# A nanobody against a flatworm RING-type E3 ubiquitin transferase

The surface we are covering is mostly loop. One stretch displays proline, isoleucine and methionine, another displays proline, phenylalanine and arginine, and a helix sits alongside. It belongs to a RING-type E3 ubiquitin transferase from Platyhelminthes, the flatworms.

Here is the target: MTAEQVSAIEDAMGFDDAPEDFCDPIMGEIMEDPVRLPTSNKILDRKTIYRHLLSDPKDPFNRQPLEMSMVIPETELKEKIQAWITAKRAERSQGGEPSTSQSK

And here is our starting nanobody: QVQLVESGGGLVQPGGSLRLSCVASGFTFDFIAMNWFRQAPGKEREFVAGVVVVTDSTYYADSVKGRFTVSRDDAKNTVYLQMNSLKPEDTGVYYCKRTRRKGGRSLWGQGTQVTVSS

Backbone model:
Amino acid sequence: MTAEQVSAIEDAMGFDDAPEDFCDPIMGEIMEDPVRLPTSNKILDRKTIYRHLLSDPKDPFNRQPLEMSMVIPETELKEKIQAWITAKRAERSQGGEPSTSQSK
Amino acid sequence: QVQLVESGGGLVQPGGSLRLSCVASGFTFDFIAMNWFRQAPGKEREFVAGVVVVTDSTYYADSVKGRFTVSRDDAKNTVYLQMNSLKPEDTGVYYCKRTRRKGGRSLWGQGTQVTVSS
Repeated sequence: MTAEQVSAIEDAMGFDDAPEDFCDPIMGEIMEDPVRLPTSNKILDRKTIYRHLLSDPKDPFNRQPLEMSMVIPETELKEKIQAWITAKRAERSQGGEPSTSQSK
Repeated sequence: QVQLVESGGGLVQPGGSLRLSCVASGFTFDFIAMNWFRQAPGKEREFVAGVVVVTDSTYYADSVKGRFTVSRDDAKNTVYLQMNSLKPEDTGVYYCKRTRRKGGRSLWGQGTQVTVSS
């Protein structure tokens, strides 16, 4: 695969190098507002759990009763995610598109 | 080789229906979720619908709720997206994604084109 083909694939995916801990385990996208479910101890994006609870007022991972008021903001993780995004954007701006940089 | 392959896309008139399939071949990983995403030209990829494997709980983006239904056939390693009452706004490339239970990278298919136009 040429460097141009690899770059096009990475652009199409948009976030293939994000740490898995920063991604919503259900949606697979980087979390904007991570929260912890006290019922299963799982972390996911607030909008994901909100959408689920509108349909089913139970923890999606273990079916225990759950309400939005019970979720716990993960403020430190949110800050880590935002710092990572900022660093990646700075990296792309300074280096342009990756041409042959460090291997992954 | 490990792949997710989408199929079932095509050209359909507004109000029509399509059923997308996503079959997994060449692997048997433990997945926690199976999701559908779509991307219209010039727009960011957006979530459409999904299912949590262990609980079989389904969930949908507001824009498709009531019109789309996700289902699965584990014997065929396939997840489906039934799309009813299609609108021009549903036009885009639809991707399936499977999120692994632990630590691994999620897997994406290559996508199938859905075009809703008269």

Both chains are numbered sequentially, without an antibody numbering scheme, and every mutation is in the nanobody. All structures here are models, and their binding outcomes are estimates that no experiment has checked.

At the outset, the nanobody's A33, V52 and Y59 surround target I26, while its framework residues F37 and F47 lie against target M27.

## 1. S106R

We begin in CDR3, where S106 has no consistent contact with the target. When S106R is introduced, predicted binding holds about steady. The arginine hydrogen-bonds to the backbone of target F15 and G28 and rests against C23. But the nanobody shifts, and its A33 loses target I26, so gains and losses may cancel. We keep the starting design.

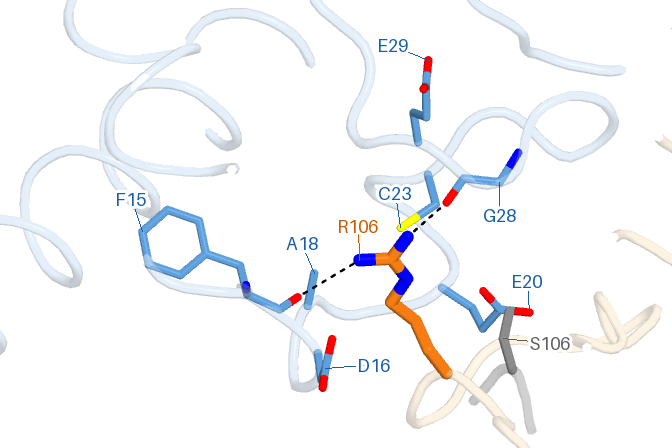
S106R near target F15, C23 and G28, with the old side chain gray, the new one orange and target residues blue. Here and below, any dashes link polar atoms that lie close in one sampled model; a bond that most other predictions lack is treated as absent in the text.

## 2. I32R/S57A

I32 in CDR1 grazes target P25 and F61, and S57 in CDR2 grazes target H52, D56 and P60. With I32R/S57A, computed binding comes out weaker than for the best design so far. No reliable pose emerges. A charge may be unwelcome beside those nonpolar rings, but we cannot separate the two mutations.

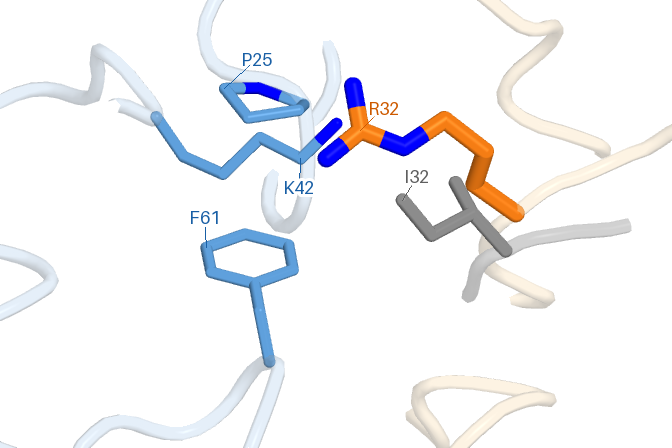
I32R with target P25, K42 and F61.

## 3. N35Q/T55R

N35 in CDR1 hydrogen-bonds to the backbone of target I26. T55 in CDR2 hydrogen-bonds to the target's P60 backbone, lies against P60, F61 and R63, and bonds to R63 through its own backbone. Given N35Q/T55R, the nanobody is predicted to bind worse. Its placement becomes uncertain, perhaps because longer side chains overshoot those backbone partners.

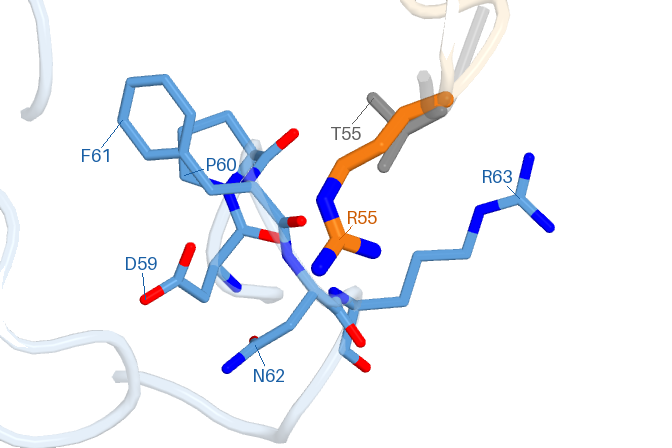
T55R with target P60, F61 and R63.

## 4. V52P/T55Y

V52 in CDR2 leans on target I26, and T55 holds the target's P60–R63 loop. The binder bearing V52P/T55Y is predicted to stick less well than the best design so far. The model cannot settle on a pose. Proline could distort CDR2, or tyrosine could crowd the interface.

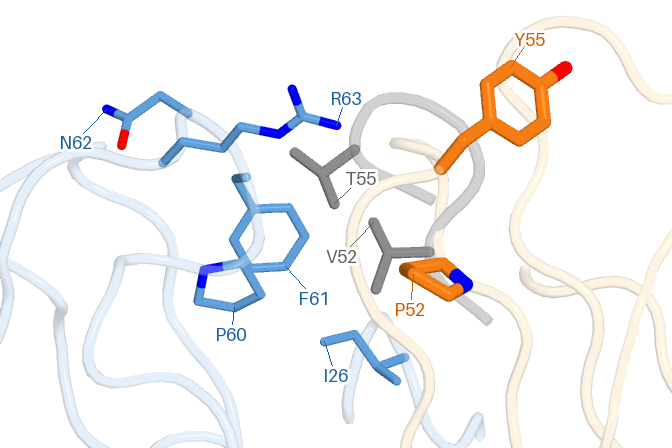
V52P/T55Y with target I26, P60 and F61.

## 5. T55F

Now we change only T55, the neighbor of target P60 and F61. Predicted affinity after T55F is reduced, with no dependable pose. Phenylalanine might seem a natural partner for those rings, but it is much larger and lacks threonine's hydrogen-bonding hydroxyl.

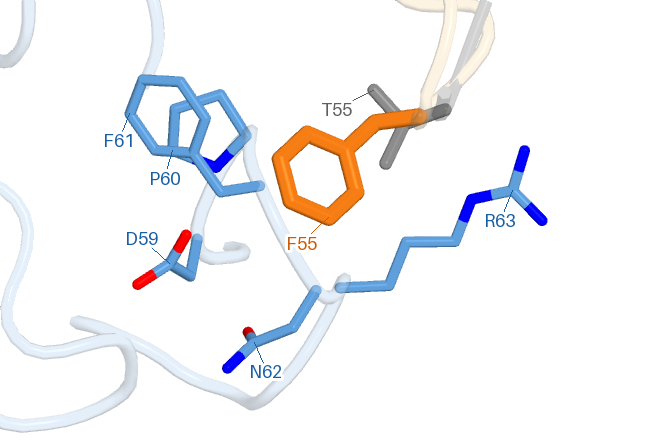
T55F with target P60, F61 and R63.

## 6. N35L/R105K

N35 bonds to the target's I26 backbone, while R105 in CDR3 only brushes target D16. When N35L/R105K goes into the best design so far, modeled binding declines, and the docking is unclear. Lysine preserves the charge, whereas leucine cannot make the hydrogen bond. That makes N35L the likelier cause, though it is not isolated.

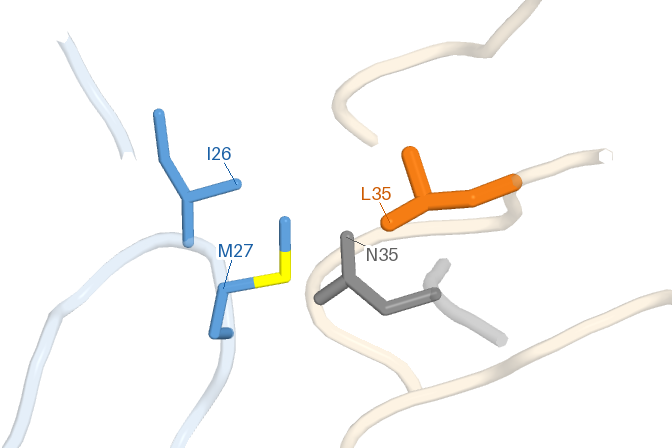
N35L with target I26 and M27.

## 7. T55I/K97R

Here T55, on target P60, changes along with K97 in CDR3, which hydrogen-bonds to the backbone of target M27 and G28. With T55I/K97R, predicted binding comes out weaker, and no convincing complex forms. Isoleucine drops the hydroxyl and arginine reshapes the charged tip, so either could break an anchor.

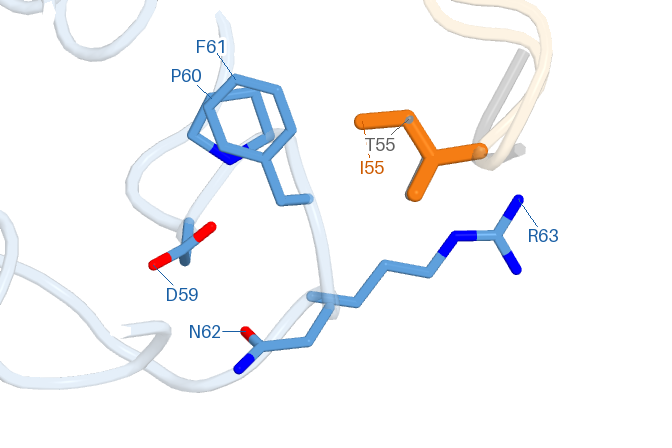
T55I with target P60, F61 and R63.

## 8. T55V

Valine has nearly the shape of T55, with a methyl replacing the hydroxyl that bonds to target P60. If the binder is given T55V, it is expected to bind worse. Even this small change leaves the pose unresolved. Since size hardly changes, we can infer that the hydroxyl matters.

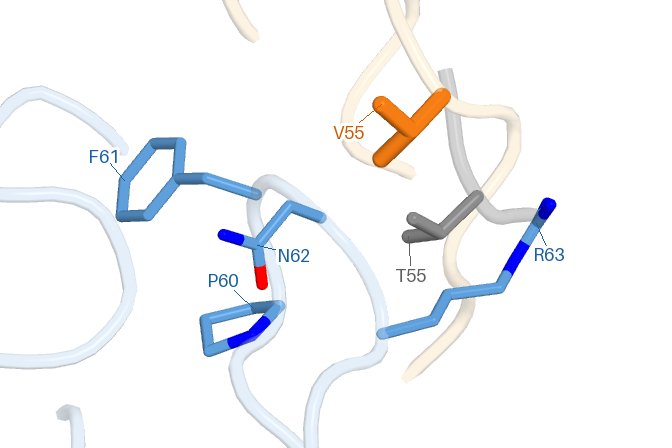
T55V with target P60, F61 and R63.

## 9. T55N/Y59L

T55 grips the target's P60 loop, and Y59, also in CDR2, rests on target I26. The binder bearing T55N/Y59L is expected to stick less well than the best design so far. Without a trustworthy pose, we cannot tell whether the altered polar group or the missing ring is responsible.

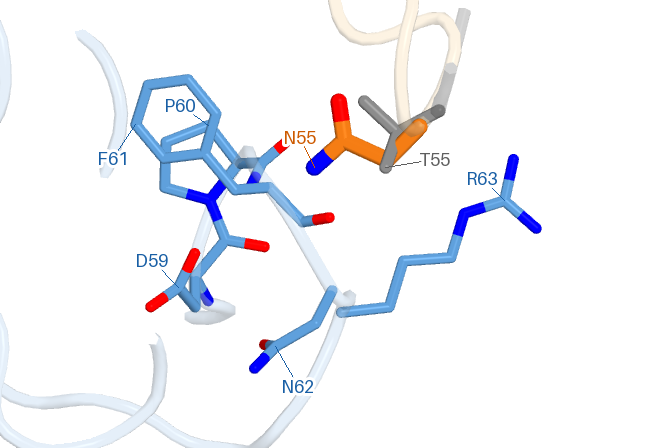
T55N with target P60, F61 and R63.

## 10. T55N

This mutant keeps Y59 and replaces only T55, the hydrogen-bond donor to target P60. Computed affinity after T55N is reduced, again without a settled pose. Asparagine can donate a hydrogen bond too, so the site probably needs threonine's particular reach and shape. Our starting design remains the best so far.

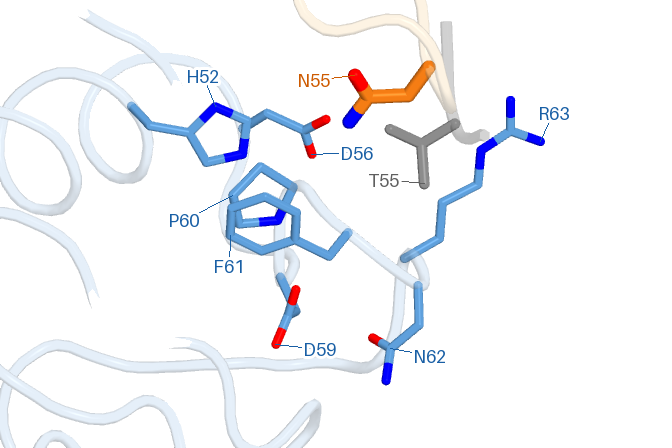
T55N with target D59, P60, F61 and R63.

## 11. T99V/G103N

In CDR3, T99 lies against target P25, and G103 has no lasting contact. When T99V/G103N is introduced, predicted binding improves. V99 packs against target M27 and G28, while N103 just reaches target E20. Swapping hydroxyl for methyl plausibly suits this nonpolar stretch, although the credit belongs to the pair. We carry both forward.

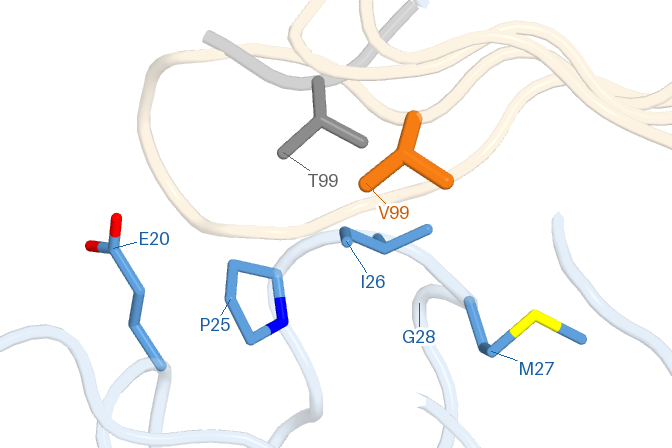
T99V with target P25, I26, M27 and G28.

## 12. V52M/T55W

In this new background, V52 touches target I26 and P60, and T55 spans target P60 through R63. With V52M/T55W, computed binding comes out far weaker than for the best design so far. No credible pose remains. Both side chains grow, and the hydroxyl at 55 is lost again.

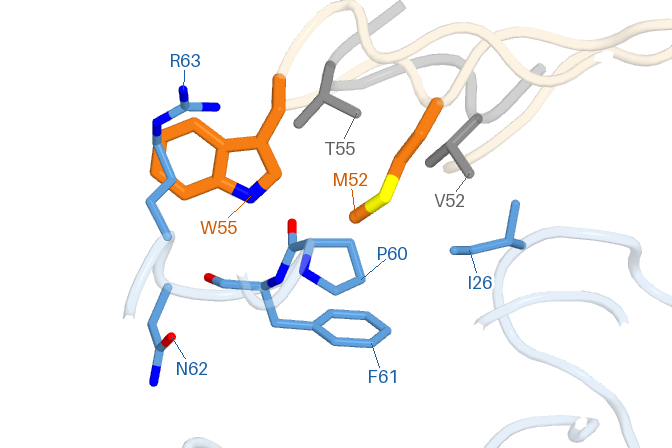
V52M/T55W with target I26, P60, F61 and R63.

## 13. V52I

Next we add a single carbon to V52, between target I26 and P60. Given V52I, the nanobody is predicted to bind worse. Its position is poorly defined, suggesting that this space has little room to spare.

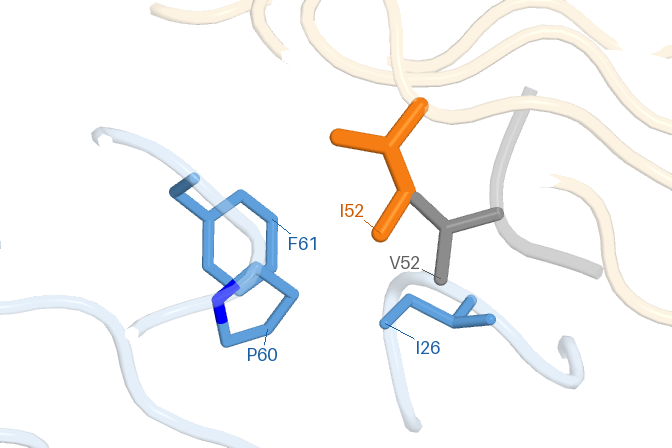
V52I with target I26, P60 and F61.

## 14. V52L

Leucine also adds a carbon to V52, but branches farther out toward target I26 and P60. The binder bearing V52L is predicted to stick far less well than the best design so far, and it finds no clear pose. Isoleucine at least retains valine's branch near the backbone, which may explain its smaller penalty. V52 stays.

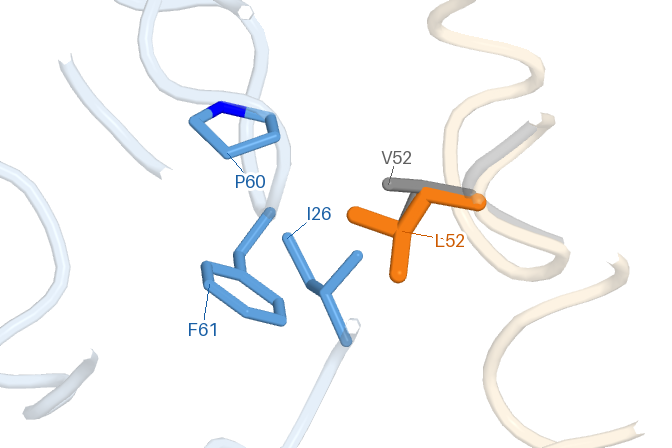
V52L with target I26, P60 and F61.

## 15. G104N/L107F

Back in CDR3, G104 skims target G28, and L107 skims target S7 and A8. Predicted affinity after G104N/L107F is improved. N104 hydrogen-bonds to the target's C23 backbone and packs against P25, while F107 meets target E4. The nanobody's I32 also settles on target F61, and its S106 bonds to the target's G28 backbone. An amide suits exposed backbone, and replacing glycine may steady the loop, but neither mutation is tested alone. We keep both.

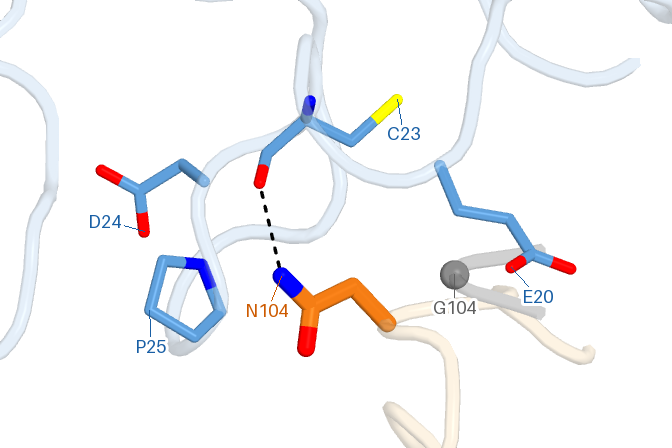
G104N with target E20, C23, D24 and P25.

## 16. N35S/Y59L

N35 still bonds to the target's I26 backbone, and Y59 now contacts target I26 and H52. When N35S/Y59L enters the best design so far, modeled binding declines. Serine preserves the hydrogen bond, but leucine retains only H52. The pose shifts, with the nanobody's S57 gaining target P60 and its F47 losing target R51. Thinner packing around I26 is a plausible cause.

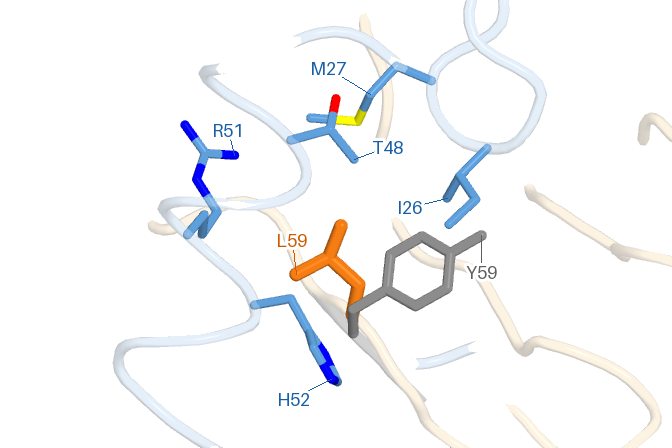
Y59L with target I26, R51 and H52.

## 17. R105P/F107L

R105 now lightly touches target A8, and F107 rests on target E4. With R105P/F107L, predicted binding comes out far weaker, with no reliable placement. Those modest contacts hardly explain such a drop. Proline may bend CDR3 unfavorably, though the return to leucine could contribute.

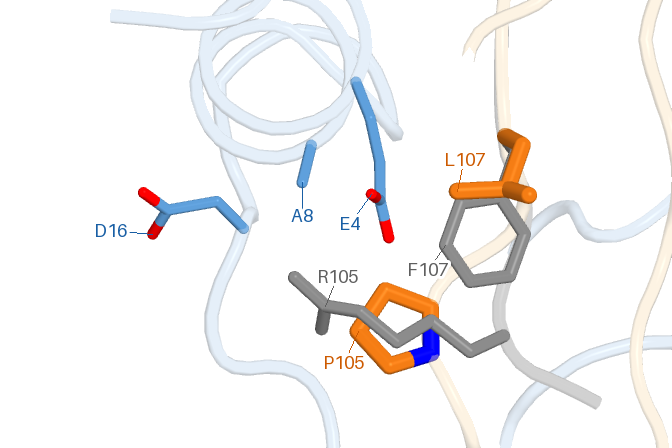
R105P/F107L with target E4, A8 and D16.

## 18. S106A

S106 currently hydrogen-bonds to the backbone of target G28. If the binder is given S106A, it is expected to bind better. Alanine packs against G28, and the nanobody's V99 gains target I26. A close fit seems to matter more here than hydrogen bonding, consistent with arginine's extra bonds bringing no net gain earlier. This becomes the best design so far.

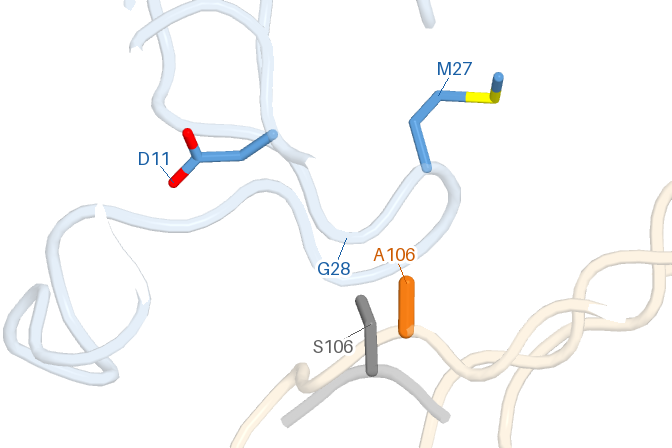
S106A with target D11, M27 and G28.

## 19. V99Y

V99 now lies along target P25, I26, M27 and G28. The binder bearing V99Y is predicted to stick far less well than the best design so far. The model offers no firm pose, probably because tyrosine is too big for a space that accommodates threonine or valine. We retain V99.

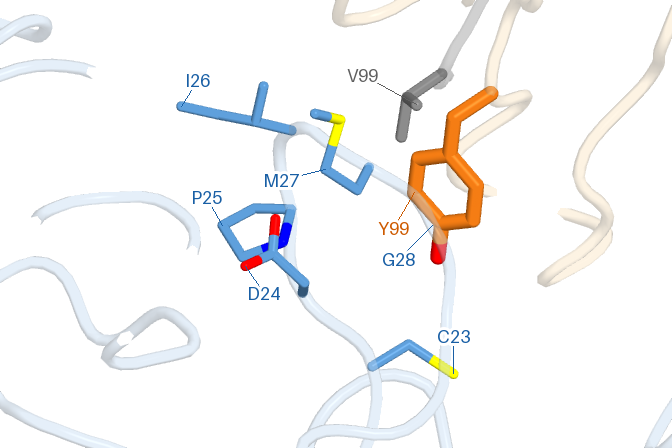
V99Y with target P25, I26, M27 and G28.

## What this target wants from a binder

Our best design overall is mutant 18, carrying T99V/G103N/G104N/S106A/L107F, all in CDR3. It is predicted to bind far better than the start, with moderate confidence in the modeled interface.

Here is its sequence: QVQLVESGGGLVQPGGSLRLSCVASGFTFDFIAMNWFRQAPGKEREFVAGVVVVTDSTYYADSVKGRFTVSRDDAKNTVYLQMNSLKPEDTGVYYCKRVRRKNNRAFWGQGTQVTVSS

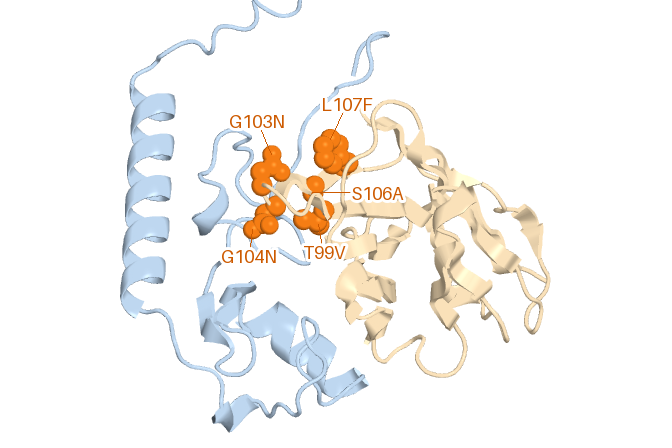
The final complex, with the target pale blue, the binder pale orange and the side chains that differ from the start as orange spheres.

The predictions favor close nonpolar packing on the target's P25–G28 stretch, using compact side chains at nanobody positions 52, 99 and 106 and a tyrosine at 59. Around that core, they favor polar groups that meet the target's backbone: nanobody N35 to I26, N104 to E20 and C23, and K97 to M27, with K97 also forming a salt bridge to target E29. Support for most of these choices comes from paired mutations and contacts.

Single mutations make the clearest case for alanine at 106, valine at 52 and threonine at 55, where neither a similar shape nor another hydrogen-bond donor substitutes against target P60. The models argue against added bulk at nanobody positions 52, 55 and 99 and, less certainly, against proline at 52 or 105.